Interviewer: A tyrosine sits among acidic residues at this largely helical site on a copper-translocating P-type ATPase from Saprospira. The binder is an antibody Fv, and each chain is numbered sequentially.

The target, possibly a single domain, is MKKLVFKTSLQCANCQAKVQDELNAIPGLNWRLDLADADKKLYAEGDDIKAEKIIETIEDYGFDIELIDEE

The starting design is VH: QVQLVESGGGLVQPGGSLRLSCAASGLTLSKGNVNWVRQAPGKGLEWVSVIFQRGRTEYADSVKGRFTISRHNSKNTLYLEMNSLRPEDTAVYYCARELDEGGEIAVVWGQGTTVTVSS VL: DIQLTQSPSSLSASVGDRVTITCQASQDVKRLLNWYQQKPGKAPKLLIYDASILETGVPSRFSASGSGTDFTFTISSLQPEDIATYYCQHLRSENNPGWTFGGGTKVEIK

Folding the sequences together gives this model.
Amino acid sequence: MKKLVFKTSLQCANCQAKVQDELNAIPGLNWRLDLADADKKLYAEGDDIKAEKIIETIEDYGFDIELIDEE
Amino acid sequence: QVQLVESGGGLVQPGGSLRLSCAASGLTLSKGNVNWVRQAPGKGLEWVSVIFQRGRTEYADSVKGRFTISRHNSKNTLYLEMNSLRPEDTAVYYCARELDEGGEIAVVWGQGTTVTVSS
Amino acid sequence: DIQLTQSPSSLSASVGDRVTITCQASQDVKRLLNWYQQKPGKAPKLLIYDASILETGVPSRFSASGSGTDFTFTISSLQPEDIATYYCQHLRSENNPGWTFGGGTKVEIK
């Protein structure tokens, strides 16, 4: 099980709505976004998930994202 | 201040090849998604291709396998390499750069360059 | 595939009239929809992005609203310089990485 934590610029529910369908389409990804957090952290976990795919997905919609922790 | 300038259009025979360029100033092309869009005479706008910030490319079905989009970061220039050209590829070709800030995506357009595919 | 259906395909109106154009998406596109004005021989000019945000320098008689599948573009008082073709455009969604354009609406003065 791989666990990744990202800092993002996803400020609100409308921001989340723009990316959530594509995130949900990534095979094996379980994710949640903490909009109450100052860093707007995206938590990701799964067995074969790739940070690069998650980053690309978020950036394709014009948001910033940075991997800040990996377990 | 932001400007996109397309060039390389011209008259070419069916089956021929052409390379279009889009030179950018006032912004860095690699920091946003960049698209080619075309418009045949008297017709609507048709998306052709995109190159994403990290270099992934996508193509309209009508051009897939024949056209190649690329970006030269140090020249701040977008390219469209067009092969096996057909009369239906006749159009004005525009480059268009997404300007995004927190997911609100505006677009900047070039002036266009004309490609004519005719015997 | 996402399809954008613009209505009407053309219209004629008098100076000062309120003009309304609709754009219907075949599936939910959120707010990822822009509106353009294009005059003959010119590149498209962005008027409205993110469904309702007016681009800098665009006159306030232009407005738009909507989200999801149903979008409306309005010119509150048509001016002679507004003769053009107007396009809606969706940027991307899941399984549709490319742009989609509506068929356009040609606006003329009576």

How do they meet?

Designer: All structures and outcomes here are computed predictions, not measurements. The heavy chain faces the target's Glu56, Glu59, Asp60 and Gly62. The light chain covers that tyrosine, Tyr61, and the helix from Ala17 to Ala25. Each mutant is compared with the baseline, the best design so far.

Interviewer: What does heavy D100N in CDR-H3 do?

Designer: It ranks better and becomes the baseline. Asn rests against the target's Gly62 just as Asp does, so the gain may come from shedding negative charge near an acidic surface.

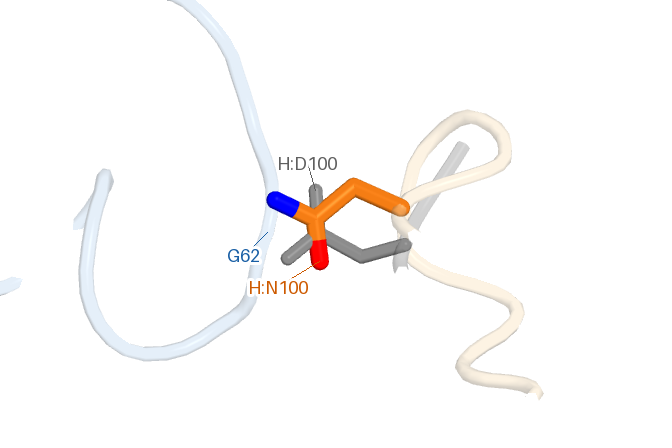
Heavy D100N beside Gly62, with the old side chain gray, the new one orange and target residues blue. Each close-up shows one of several predicted models, with close polar atoms joined by dashes; the description keeps to bonds found in a majority of the models.

Interviewer: And heavy E98G, in the same loop?

Designer: That ranks far worse. Neither residue keeps steady contact with the target, yet the pose shifts. Heavy Gly103 and light Arg92 lose their hydrogen bonds to the target, and light Glu94 comes close to the target's like-charged Glu22. Glu98 may support the loop's shape.

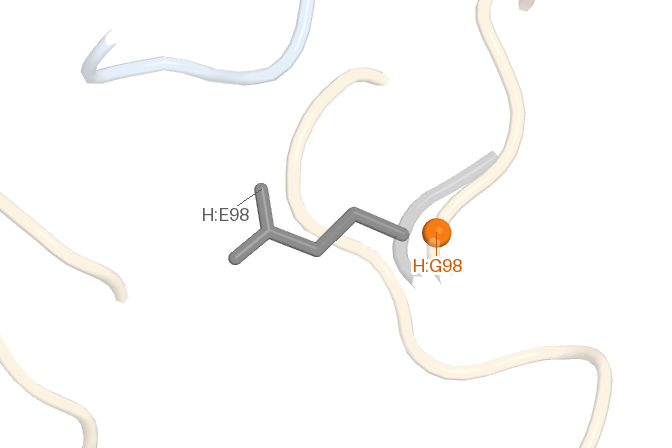
Heavy E98G, superposed, with no target residue near enough to draw.

Interviewer: What about heavy G103S?

Designer: The mutant is expected to be a much weaker binder. Glycine's backbone hydrogen-bonds to the target's Lys18, whereas serine makes no lasting contact, and light Leu32 also leaves the target's Tyr61. The loop probably needs glycine's small size or backbone freedom.

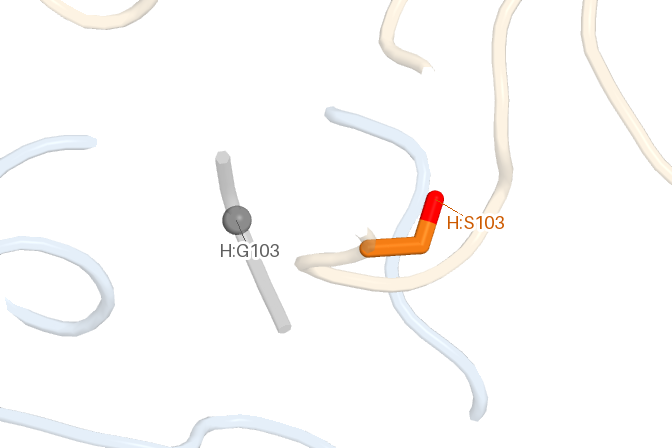
Heavy G103S, superposed, with no target residue within drawing range.

Interviewer: How does light K30W fare?

Designer: It ranks far lower. This CDR-L1 lysine lies against the target's Ala17 and forms a salt bridge with Asp21. Tryptophan is bulky and cannot pair charges, a plausible reason why the complex can no longer be placed reliably.

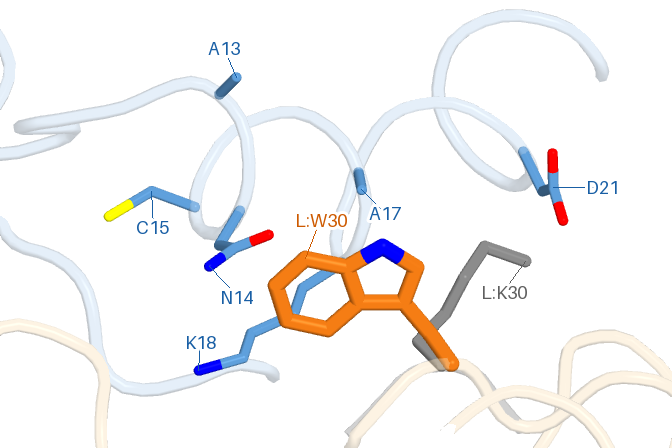
Light K30W on the baseline pose, near target residues including Ala17, Lys18 and Asp21.

Interviewer: And light S93A, in CDR-L3?

Designer: It ranks worse. Serine grazes the target's Glu22 and Tyr61, alanine only Tyr61. Despite new heavy-chain contacts, light Lys30 slips off Ala17 and light Glu94 off Ala25. Perhaps the hydroxyl helps position the loop.

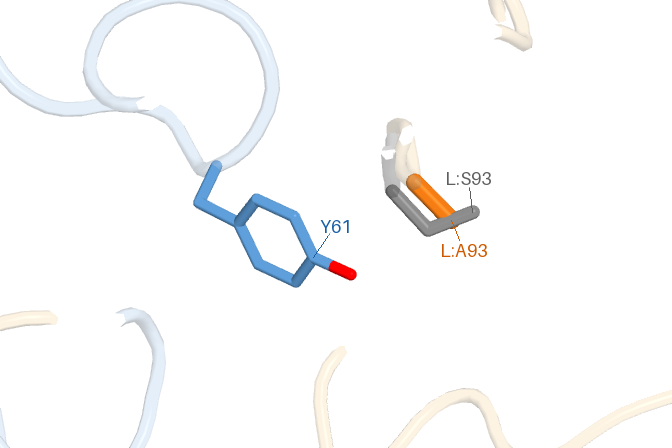
Light S93A, superposed, beside the target's Tyr61.

Interviewer: What happens with light R31H?

Designer: The ranking is about the same, so arginine stays. It only brushes the target's Asn14, while histidine brushes Asn14 and Lys18. Such glancing contacts seem to matter little.

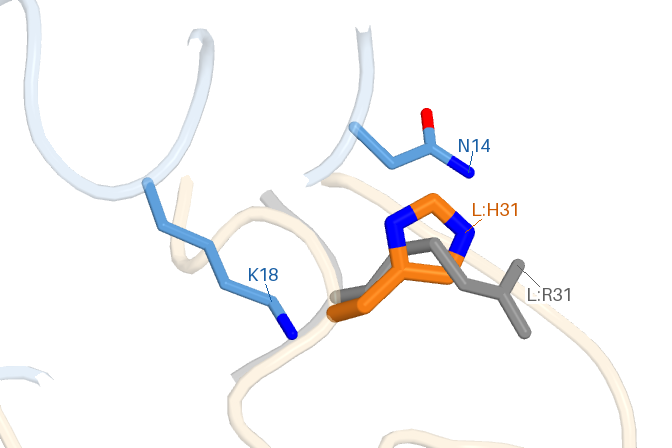
Light R31H with the target's Asn14 and Lys18.

Interviewer: How about heavy F52K, in CDR-H2?

Designer: A weaker binder is predicted. Phenylalanine rests on the target's Asp60. Lysine also reaches Glu56 and forms a salt bridge with Asp60, but heavy Arg56 loses its own bridge to Asp60, and heavy Asn33 switches its hydrogen bond from that residue's backbone to its side chain. The new charge appears to displace existing partners.

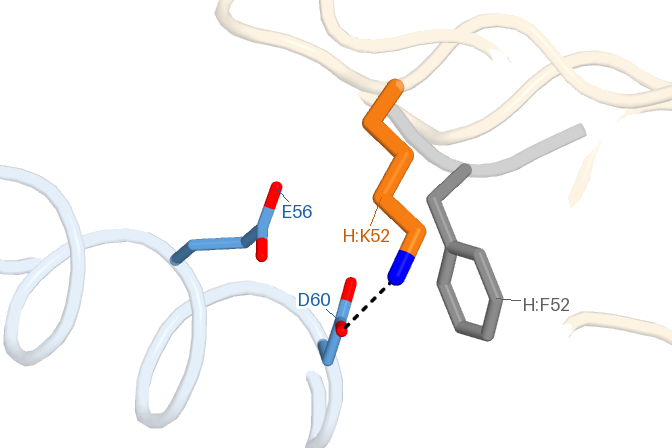
Heavy F52K with the target's Glu56 and Asp60.

Interviewer: What comes of light R92Y?

Designer: It ranks far worse. Arginine hydrogen-bonds to the backbone of the target's Asp60 and lies against Tyr61. Tyrosine lacks its charge and flexible reach, and the mutant has no dependable pose.

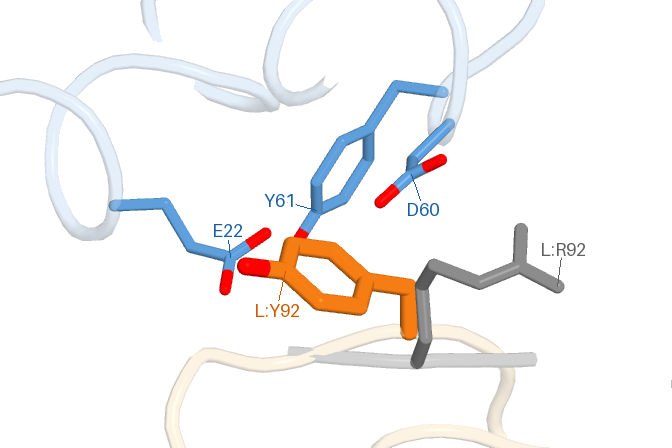
Light R92Y on the baseline pose, with the target's Glu22, Asp60 and Tyr61.

Interviewer: And heavy F52M?

Designer: This ranks much lower, with the binding arrangement left uncertain. Methionine keeps the position hydrophobic but removes the ring over the target's Asp60. Together with the lysine result, that suggests phenylalanine's flat, rigid shape matters.

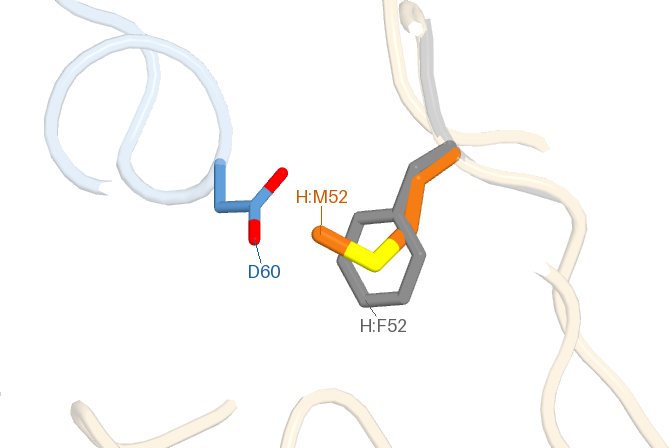
Heavy F52M on the baseline pose, beside the target's Asp60.

Interviewer: What does light R92W give?

Designer: A far weaker binder is expected, again without a trustworthy pose. Neither aromatic replacement stands in for arginine, probably because this spot needs both a surface against the target's Tyr61 and a well-placed donor for Asp60's backbone.

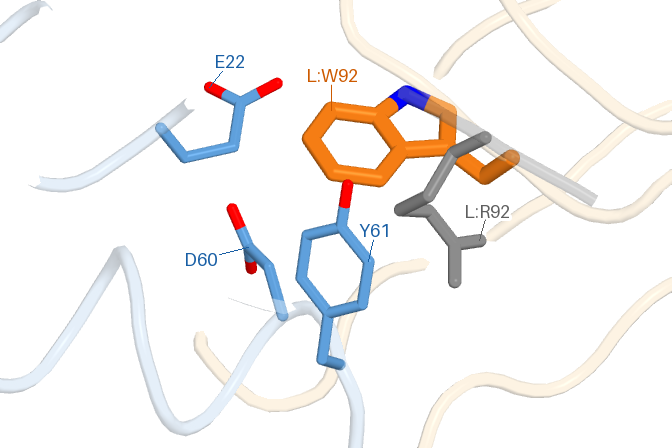
Light R92W with the target's Glu22, Asp60 and Tyr61.

Interviewer: How does heavy R54Q compare?

Designer: It ranks lower. Arginine lies along the target's Glu59 in a salt bridge. Glutamine instead touches Glu56 and hydrogen-bonds to Asp60, and light Glu94 loses touch with Ala25. A neutral hydrogen bond seems a poor trade for the charge pair.

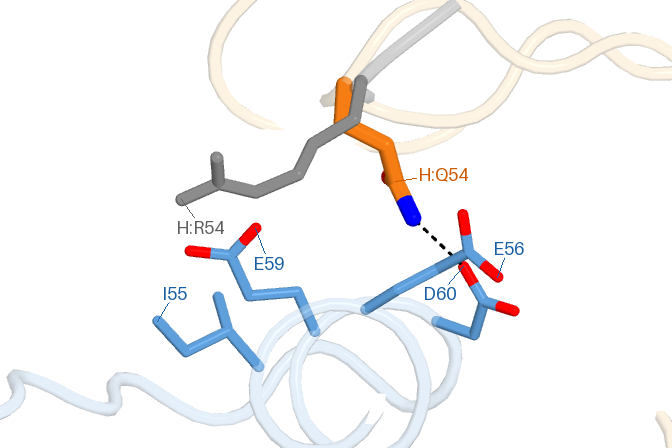
Heavy R54Q with the target's Ile55, Glu56, Glu59 and Asp60.

Interviewer: And light L32Y?

Designer: The mutant ranks much worse and cannot be placed with confidence. Leucine nestles against the target's Lys18 and Tyr61, where a longer, rigid ring may not fit.

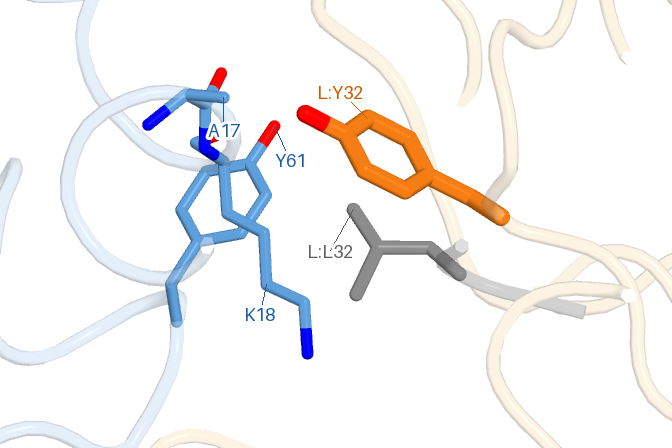
Light L32Y on the baseline pose, with the target's Ala17, Lys18 and Tyr61.

Interviewer: What about heavy Q53K?

Designer: It is expected to be a stronger binder, and joins D100N in the baseline. Glutamine hardly reaches the target's Glu59, while lysine lies against it and forms a salt bridge. Unlike lysine at heavy position 52, it adds a charge pair without displacing another.

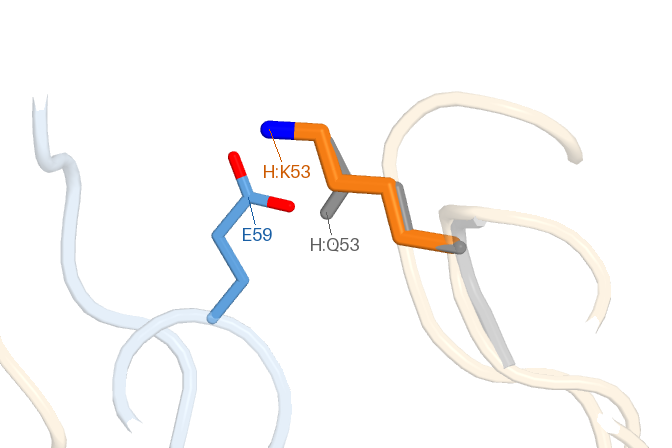
Heavy Q53K beside the target's Glu59.

Interviewer: What does heavy N100Y do?

Designer: It ranks about level, so asparagine remains. Both side chains sit against the target's Gly62. Two such different neutral residues faring alike fits the idea that aspartate's charge is the drawback here.

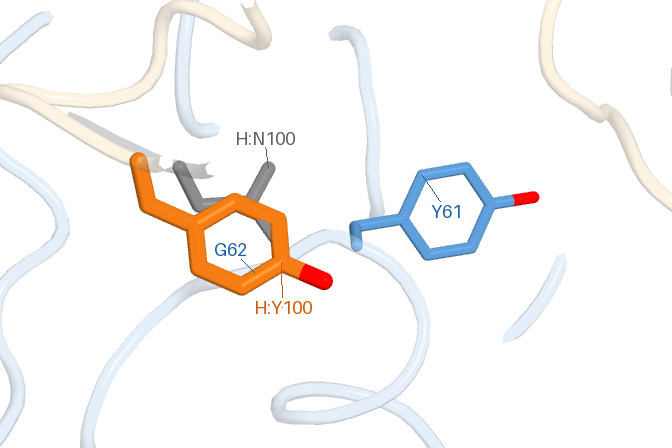
Heavy N100Y with the target's Tyr61 and Gly62.

Interviewer: And heavy E58Y?

Designer: It ranks worse. Neither side chain at this CDR-H2 position stays in touch with the target, so contacts don't explain the drop. Removing an acid evidently doesn't help everywhere.

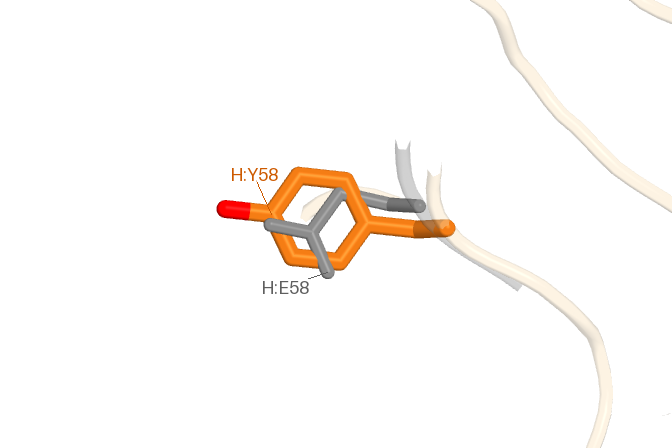
Heavy E58Y, with no target residue close enough to show.

Interviewer: How does light E94L fare?

Designer: It ranks higher and is carried forward. Both residues lie against the target's Asp21, Glu22 and Ala25. Leucine probably covers that patch without repelling its acids. Heavy Arg54 no longer lies against Glu59, though their salt bridge remains.

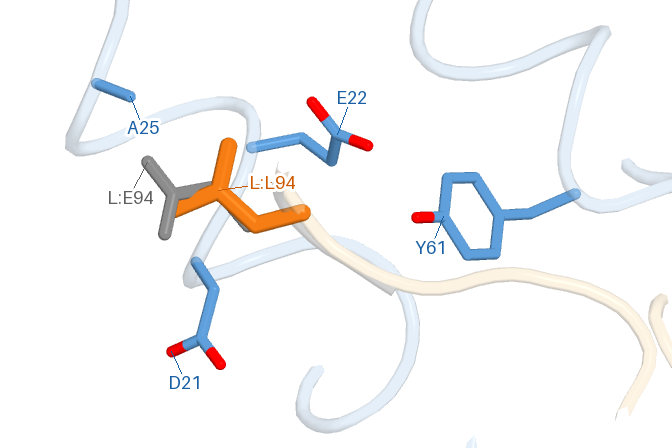
Light E94L with the target's Asp21, Glu22, Ala25 and Tyr61.

Interviewer: Which design is best overall?

Designer: The one combining heavy D100N, heavy Q53K and light E94L. It ranks far better than the start, and its interface is predicted with confidence.

Its sequence is VH: QVQLVESGGGLVQPGGSLRLSCAASGLTLSKGNVNWVRQAPGKGLEWVSVIFKRGRTEYADSVKGRFTISRHNSKNTLYLEMNSLRPEDTAVYYCARELNEGGEIAVVWGQGTTVTVSS VL: DIQLTQSPSSLSASVGDRVTITCQASQDVKRLLNWYQQKPGKAPKLLIYDASILETGVPSRFSASGSGTDFTFTISSLQPEDIATYYCQHLRSLNNPGWTFGGGTKVEIK

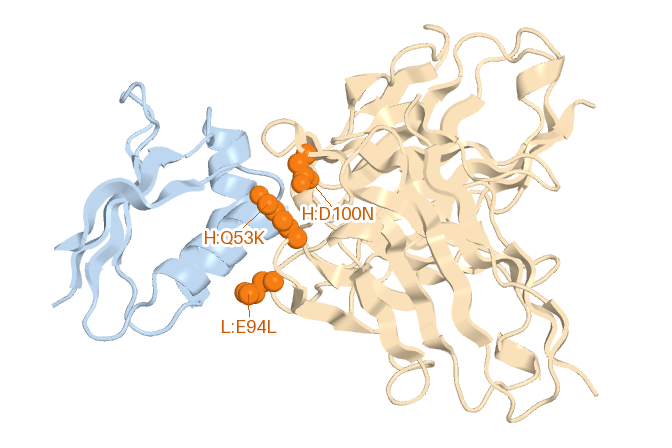
The final complex, with the target pale blue, the binder pale orange and the changed side chains as orange spheres.

Interviewer: So what does this target want from a binder?

Designer: The predictions favor positive charges placed to meet its acids: heavy Lys53 and Arg54 at Glu59, heavy Arg56 at Glu56 and Asp60, and light Lys30 at Asp21. They favor neutral side chains at heavy 100, beside Gly62, and light 94, over Asp21, Glu22 and Ala25. An acid has its place at light Asp50, paired with the target's Lys18.

Shape appears to matter too. The favored residues are heavy Phe52 over Asp60, light Arg92 and Leu32 against Tyr61, and heavy Gly103, whose backbone bonds to Lys18 and Gly62. The predictions argue against large aromatics at light 30, 32 and 92, against charges that displace existing salt bridges, and against assuming that heavy Glu98, heavy Glu58 or light Ser93 is dispensable because it has little or no contact with the target.